Reading a Binder for an Ankyrin Repeat Domain, One Candidate at a Time

The target is an ankyrin repeat-containing domain from the water mould Aphanomyces. Ankyrin repeats are stacked helical modules that often serve as protein-binding surfaces. Everything here, structures and outcomes alike, is computed; nothing has been measured in an assay.

Target sequence: MAAAKAVLVLPSLVRDVTQFQDGLTEELAIMLHVFHSRTFAHDEAKAAGLLEALQCHHTNSYLAQYLGCRPGGIDSRHVDAAAQMGYMETVEYLCASGFPLSMFALPKAAAAGHVDVVQFVFHHVDRHPQSARIAMNHASHAGHLAVVQFLYEHRLEELTIVPIVCAANAGQHNVEMYLRSRFQGGVEE

The binder is a 66-residue minibinder that meets the target through two helices.

Starting binder sequence: MSEKEKELRLKIVEAYARDVLGLFAAEKERLAKMGHTGSANQIRKDLRKAKKEFNAAIPLAKKRIQ

Computed backbone of the complex, before any changes:
């Protein structure tokens, strides 16, 4: 809350910081890249590769056979990879089979734009404030309006300027317009 | 660029970095409570690397905003 209050500003200043003239776009891209590189690294690539080899985009039949043979071969990395890939049926299957989602699952699904997965993860994992804020920022940067709308409608904290800046810096005009209309209950003309 | 605008841009970058580092710390603690010490140790390593990267990036952001 204190950090969010620090970015609560006048409309003219909001407009100024969302323009792309000065390199904030590059710094923000670096920050988003650090998150991605630390949560989507080599172990996640191996998990994604396994899910693709097991044809999880189409069926869970091979995954079910794999688990029967190698129950220790699946963990939260595979569930998070399924969430990022938008394999909703696989996420449901693995969660029902007792494999946990991590706190990174919500931002990963949000960044990828998989609104059905975002809704599932949001309701099935204890939401951490940082996870929801990061998810909003990433969905806004990526232009995933349906995800942004869901996260806003289910927010427990007031909207800050940060996701607006993420959308503006990435040129996501529909998301930017949506969020500006909601900022502080609507920005006066 | 006004001094007020410069301050706001830096606070946005710092707020984002703080949220990301906080999420790594929360995941580390979640795994430790579950008894998954190996996984928690990997998250701790990733947290240290992320701190190093943000600490390197914030001074560059300050220069560019100047």
């Amino acid at each position: 809350m204190a950090a969010a209050k620090a970015v609560l500003v006048l409309p003219s200043l909001v407009r100024d910081v969302t323009q792309f003239q000065d390199g904030l776009t590059e710094e923000l891209a670096i920050m988003l890249h650090v998150f991605h590189s630390r949560t989507f690294a080599h172990d996640e690539a191996k998990a994604a590769g396994l899910l693709e080899a097991l044809q999880c985009h189409h069926t869970n039949s091979y995954l079910a056979q794999y688990l029967g043979c190698r129950p220790g071969g699946i963990d939260s990395r595979h569930v998070d990879a399924a969430a990022q890939m938008g394999y909703m049926e696989t996420v449901e299957y693995l969660c029902a089979s007792g494999f946990p989602l991590s706190m990174f699952a919500l931002p990963k699904a949000a960044a990828a734009g998989h609104v059905d997965v975002v809704q599932f993860v949001f309701h099935h994992v204890d939401r951490h404030p940082q996870s929801a804020r990061i998810a909003m920022n990433h969905a806004s940067h990526a232009g995933h309006l349906a995800v942004v709308q869901f996260l806003y409608e289910h927010r427990l904290e007031e909207l800050t300027i940060v996701p607006i800046v993420c959308a503006a810096n990435a040129g996501q005009h529909n998301v930017e317009m949506y969020l500006r209309s909601r900022f502080q209950g609507g920005v006066e003309e | 660029m006004s001094e007020k605008e410069k301050e706001l841009r830096l606070k946005i970058v710092e707020a984002y970095a703080r949220d990301v580092l906080g999420l790594f710390a929360a995941e580390k603690e979640r795994l430790a409570k579950m008894g998954h010490t190996g996984s928690a140790n990997q998250i701790r390593k990733d947290l240290r690397k992320a701190k190093k990267e943000f600490n390197a990036a914030i001074p560059l952001a300050k220069k560019r905003i100047q």

The target's site is mostly helical. Its greasy stretch includes L13, V17, M31, V34, F35, F104, I134, I161 and V162. Charged residues surround it: D16, E26 and E27 are acidic, R38 and R133 basic. A loop around S102 and M103 adds exposed backbone. In the starting model, binder helix 1 covers much of this surface, with Y16 and L23 on the greasy part, D19 paired with target R133, and E27 at the loop. Helix 2 adds F54, near target M31 and V34, and E53, paired with target R38.

Each candidate below is compared with the working design, the best so far. Try to answer before reading on.

1. Say whether R9K + I12L + E27A, all in helix 1, raises binding. Prediction: it doesn't; it lowers it by a wide margin, and the working design stays as it is. Before the change, binder R9 lies on target L24, I12 on I161 and V162, and E27 hydrogen-bonds to the backbone of M103. The model finds no reliable placement for the variant, so its new contacts can't be read. Alanine can't replace glutamate's side-chain hydrogen bond, which may contribute, but the three mutations are not separated.

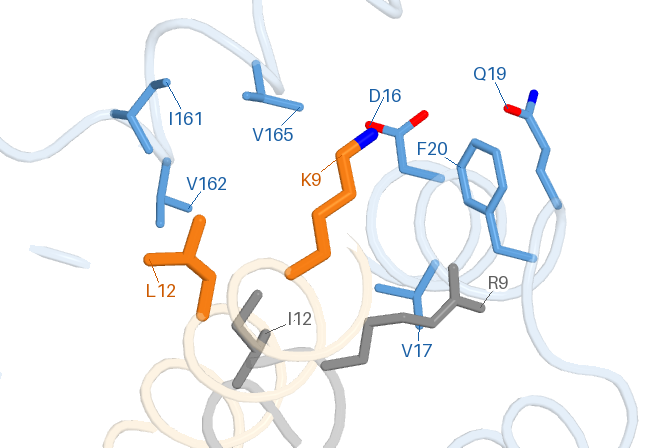
Close-up of R9K and I12L near target D16, F20, I161 and V162, with the old side chains gray, the new ones orange and the target's residues blue. Each close-up shows one of several predicted models, with close polar atoms joined by dashes; a bond that most other predictions lack is treated as absent in the text.

2. How is the thermodynamic favourability of binding affected by E27S (helix 1) + A50Q (helix 2)? Prediction: it goes down, and steeply; the working design is kept. Binder E27 packs on target S102 and F104 and hydrogen-bonds to the M103 backbone; S27 only grazes those residues. Q50 gains packing on target V34 and R38, yet the candidate still falls. Serine is probably too short to do glutamate's job here.

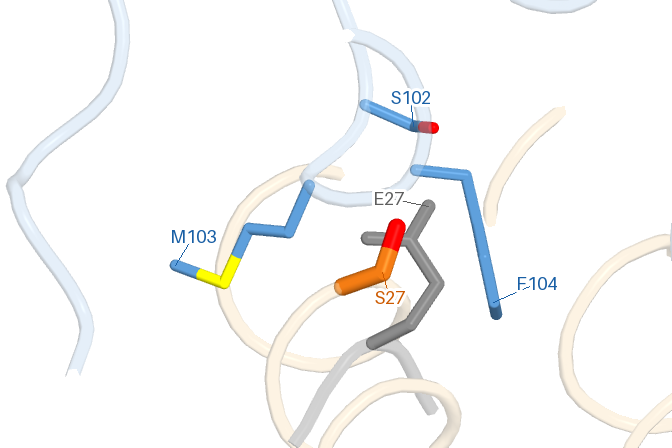
Close-up of E27S beside target S102, M103 and F104.

3. Classify the effect of Y16I + L23F, both in helix 1, on interface affinity: enhancing, neutral, or detrimental? Prediction: detrimental, strongly so, and neither mutation is carried forward. Y16 starts out packed on target M31, L32 and H138, with a hydrogen bond to H138. L23 fills a pocket lined by M103, F104, Q130, S131 and I134. The variant has no dependable pose. Isoleucine can't make tyrosine's hydrogen bond, a likely cost, though L23F may share the blame.

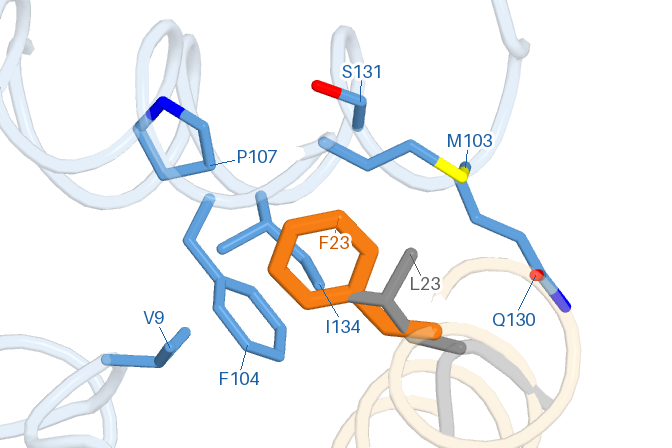
Close-up of L23F among target M103, F104, Q130 and I134.

4. Is the L8A + E27Q (helix 1) + F54Y (helix 2) variant worse at binding the target than the running best? Prediction: yes, it is worse, so the working design stands. A8 loses L8's packing on target L13 and V17. Q27 keeps the hydrogen bond to the M103 backbone but not the contact with S102. Y54 still packs on M31 and V34 and adds a hydrogen bond to the M31 backbone, while unmutated E53 loses its salt bridge with R38. The small alanine probably leaves greasy surface uncovered, but the loss can't be pinned on one mutation.

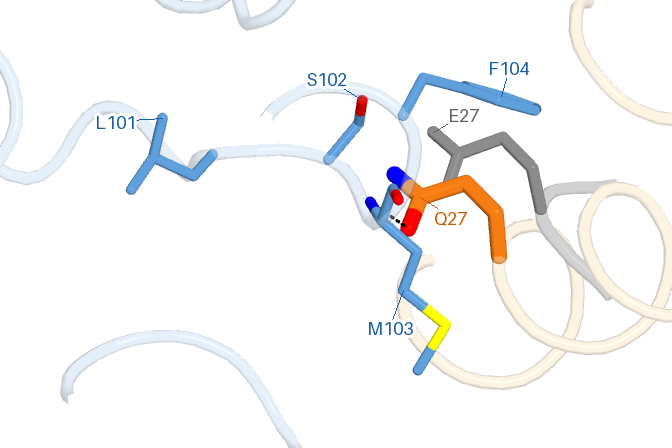
Close-up of E27Q with target S102, M103 and F104.

5. Is F24M (helix 1) + E53D (helix 2) deleterious to binding of the target? Prediction: no; it is advantageous, and both mutations enter the working design. M24 keeps F24's packing on target R38 and F104 but gives up T39. D53 keeps both the salt bridge with R38 and the packing on V34. Nearby, binder E27 now also packs on M103. The chemistry is largely conserved at both positions, so the contacts don't clearly explain the gain.

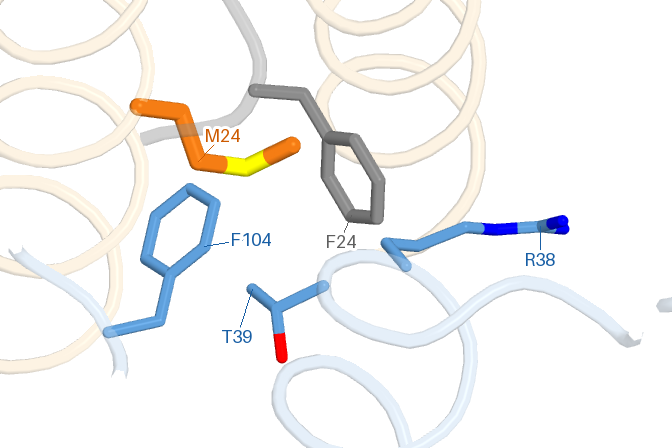
Close-up of F24M at target R38, T39 and F104.

6. Verdict on D19S (helix 1) + A50W (helix 2)? Prediction: detrimental, by a large margin; the working design is unchanged. Binder D19 forms a salt bridge with target R133 and packs on Q130 and I134, while A50 sits against R38. No trustworthy pose emerges for the variant. Serine has no charge to offer R133, and tryptophan is far bulkier than alanine; either could matter.

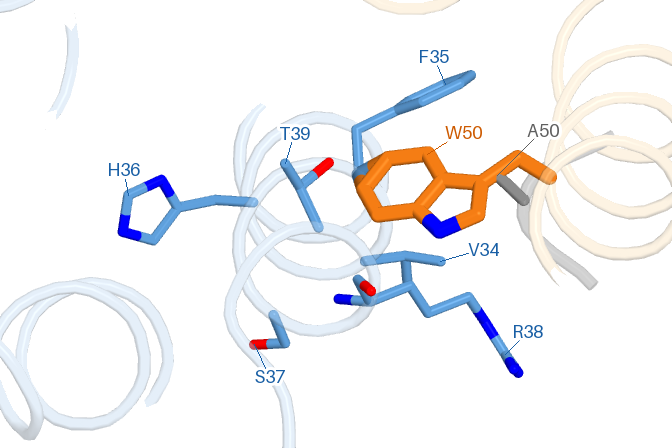
Close-up of A50W near target V34, F35 and R38.

7. Say whether D19Y + E27V, both in helix 1, raises binding. Prediction: it doesn't; it lowers it greatly, and the working design goes on without it. Two polar anchors are replaced together: D19's salt bridge with target R133 and E27's hydrogen bond to the M103 backbone. The model can't place the variant securely. Neither tyrosine nor valine carries the lost negative charge, which plausibly hurts.

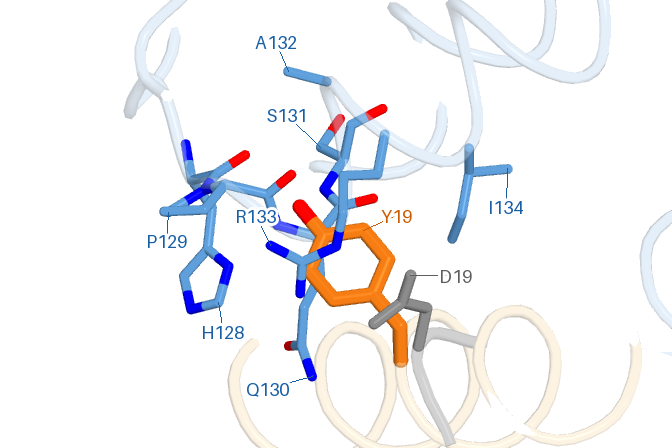
Close-up of D19Y, laid onto the earlier design's pose, near target Q130, R133 and I134.

8. How is the thermodynamic favourability of binding affected by Y16L + V20L (helix 1) + L60Y (helix 2)? Prediction: it goes down sharply; the working design remains. The whole binder shifts. L16 packs on target N137, without Y16's contacts to M31 and H138 or its hydrogen bond to H138. L20 moves from F35 and I134 to F40, and Y60 just brushes target E27. Leucine's inability to hydrogen-bond at position 16 may contribute, alongside the shift.

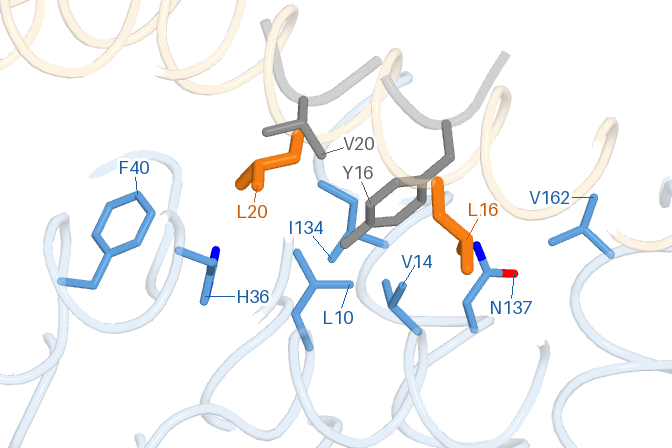
Close-up of Y16L and V20L near target F40, I134 and N137.

9. Classify the effect of G22N (helix 1) + F54W + I65V (helix 2) on interface affinity: enhancing, neutral, or detrimental? Prediction: detrimental, and heavily; nothing is carried forward. N22 gains packing on target Q130, but W54 keeps only M31 of F54's two partners, losing V34. V65 has no lasting contact, and Y16 no longer packs on H138. Tryptophan may simply be too large for the space phenylalanine fills.

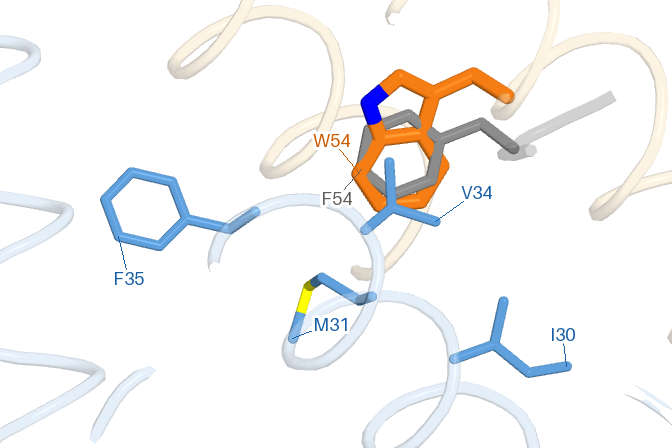
Close-up of F54W at target M31, V34 and F35.

10. Is the E27K (helix 1) + A57S (helix 2) variant worse at binding the target than the running best? Prediction: yes, it is much worse, and the working design holds. Binder E27 packs on target S102, M103 and F104 and hydrogen-bonds to the M103 backbone; A57 only skims I30. The variant's pose is unreliable. Lysine reverses the charge at position 27, a plausible cause, though A57S came with it.

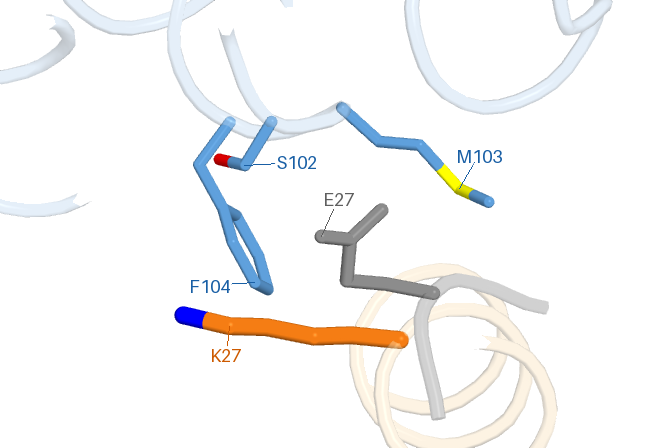
Close-up of E27K beside target S102, M103 and F104.

11. Is R9F + R30N, both in helix 1, deleterious to binding of the target? Prediction: no, it is neutral, and the working design is left as it was. F9 still packs on target L24 and trades G23 for target E27. N30 keeps R30's packing on M103 but loses its hydrogen bond to the L101 backbone. Phenylalanine's greasy ring suits L24, which may offset what is lost.

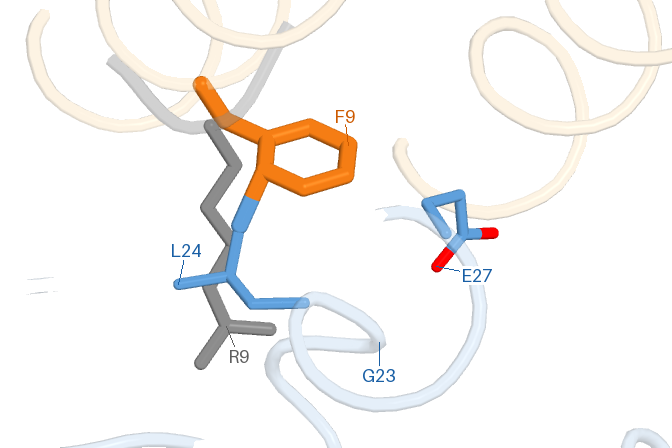
Close-up of R9F at target G23, L24 and E27.

12. Verdict on A26L (helix 1) + A61S (helix 2)? Prediction: beneficial; both mutations join the working design. A26 barely reaches target M103 and H128, whereas L26 packs firmly on both. S61 gives up A61's contact with target E27, and L23 loses its packing on H128. The larger nonpolar side chain at 26 probably covers more of M103, though A61S was not tested apart.

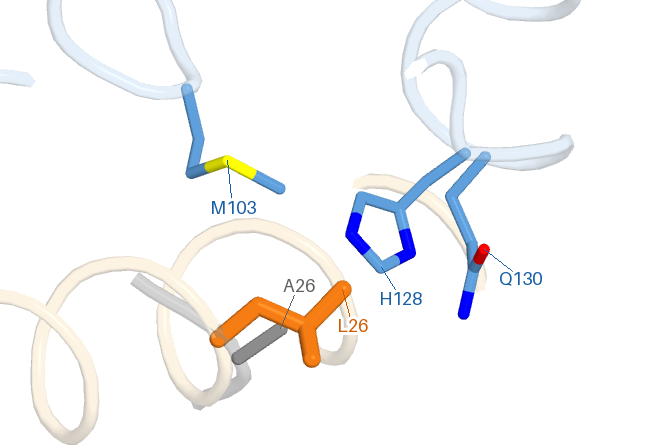
Close-up of A26L against target M103 and H128.

13. Say whether E27S (helix 1) + I43L + R64K (helix 2) raises binding. Prediction: it doesn't; it lowers it by a wide margin, and the working design persists. E27 holds the target's S102 to F104 stretch, I43 packs on F40 and F104, and R64 has no steady contact. The variant can't be placed with confidence. The short serine again lacks glutamate's reach and charge, a likely but unproven factor.

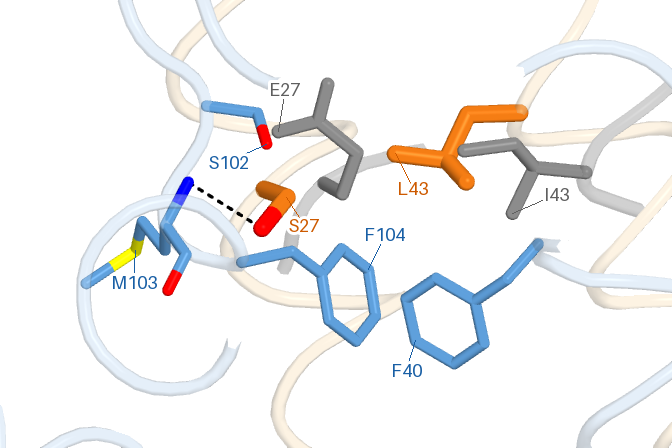
Close-up of E27S and I43L near target F40, S102, M103 and F104.

14. How is the thermodynamic favourability of binding affected by V20L + E27V, both in helix 1? Prediction: it goes down, again by a lot; the working design is retained. V20 packs on target F35 and I134, and E27 on the loop, with its hydrogen bond to the M103 backbone. The variant gives no readable pose. Valine at 27 can't form a side-chain hydrogen bond, which may explain part of the loss.

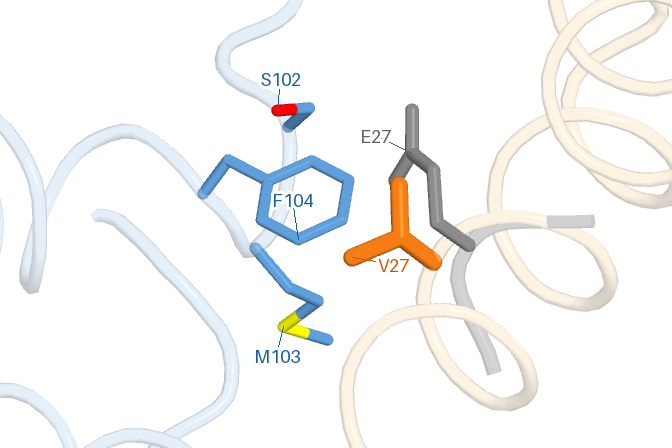
Close-up of E27V with target S102, M103 and F104.

15. Classify the effect of A25D (helix 1) + T37S (the loop between helices) + I43Q (helix 2) on interface affinity: enhancing, neutral, or detrimental? Prediction: enhancing, and all three mutations are carried forward. Positions 25 and 37 have no steady target contact before or after. Q43 leaves F40 and F104, hydrogen-bonds to S76 and packs on R77. Elsewhere, K4 gains a salt bridge with D16, while M24 and K49 lose their packing on R38. A polar side chain suits polar S76, but the credit can't be divided.

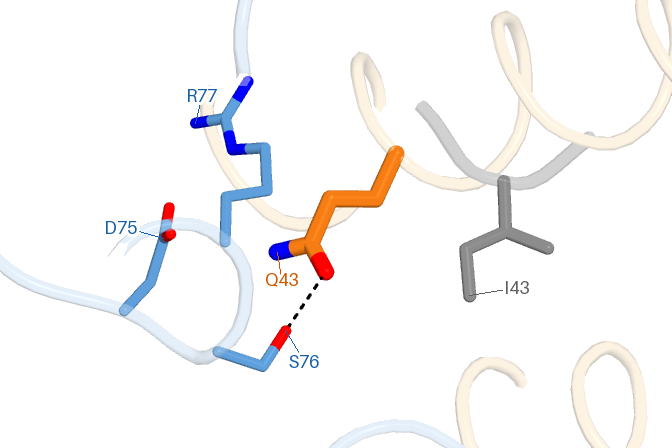
Close-up of I43Q at target D75, S76 and R77, with the old binder laid onto the new pose.

16. Is the R9Q + Y16F variant, with both changes in helix 1, worse at binding the target than the running best? Prediction: yes, it is far worse, and the working design is not replaced. R9 has a salt bridge with target E27 and a hydrogen bond to the L24 backbone; Q9 swaps these for a hydrogen bond to N169. F16 still packs on L32, N137 and H138 but loses Y16's hydrogen bond to H138 and its packing on M31. Losing the charge pair and that hydrogen bond probably hurts, in shares that can't be told apart.

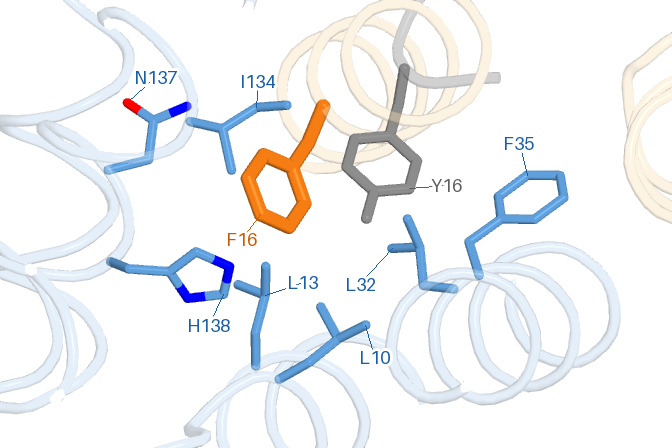
Close-up of Y16F near target L32, N137 and H138.

The overall best is therefore the working design from candidate 15, carrying F24M, A25D, A26L, T37S, I43Q, E53D and A61S. It is predicted to bind far better than the starting design.

Final binder sequence: MSEKEKELRLKIVEAYARDVLGLMDLEKERLAKMGHSGSANQQRKDLRKAKKDFNAAIPLSKKRIQ

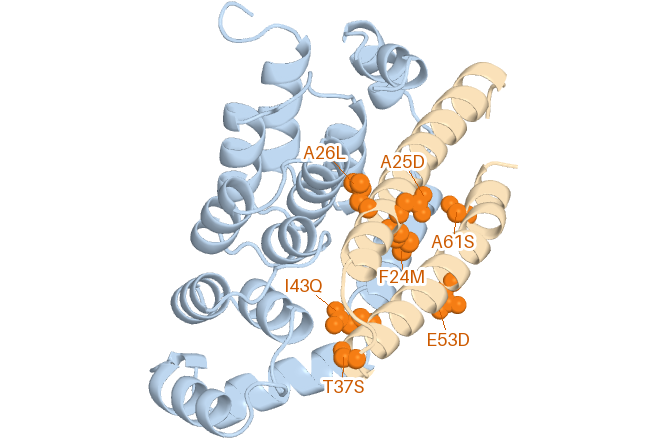
The whole final complex, with the target pale blue, the binder pale orange and the side chains that differ from the start shown as orange spheres.

What does this target want from a binder? The predictions favor a helix 1 that combines greasy packing with a few well-placed polar groups. At 16, tyrosine is favored: isoleucine, leucine and phenylalanine all came with losses, and none can make its hydrogen bond to target H138. At 27, glutamate is favored for the loop at S102 to F104; alanine, serine, glutamine, valine and lysine all appeared in losing candidates, though always with other mutations. At 19, an acid facing target R133 looks valuable. L8, V20 and L23 are best left as they are, on similar but unisolated evidence.

Elsewhere, the predictions favor leucine at 26 against M103, methionine at 24, and glutamine at 43 near S76. In helix 2, they favor phenylalanine at 54 over tyrosine or tryptophan, a short acid at 53 facing target R38, and a small residue at 50. Position 9 is less clear: phenylalanine was tolerated alongside R30N, while lysine and glutamine appeared only in losing combinations. The main things to avoid are stripping the polar groups from 16, 19 and 27, and adding bulk at 50 or 54.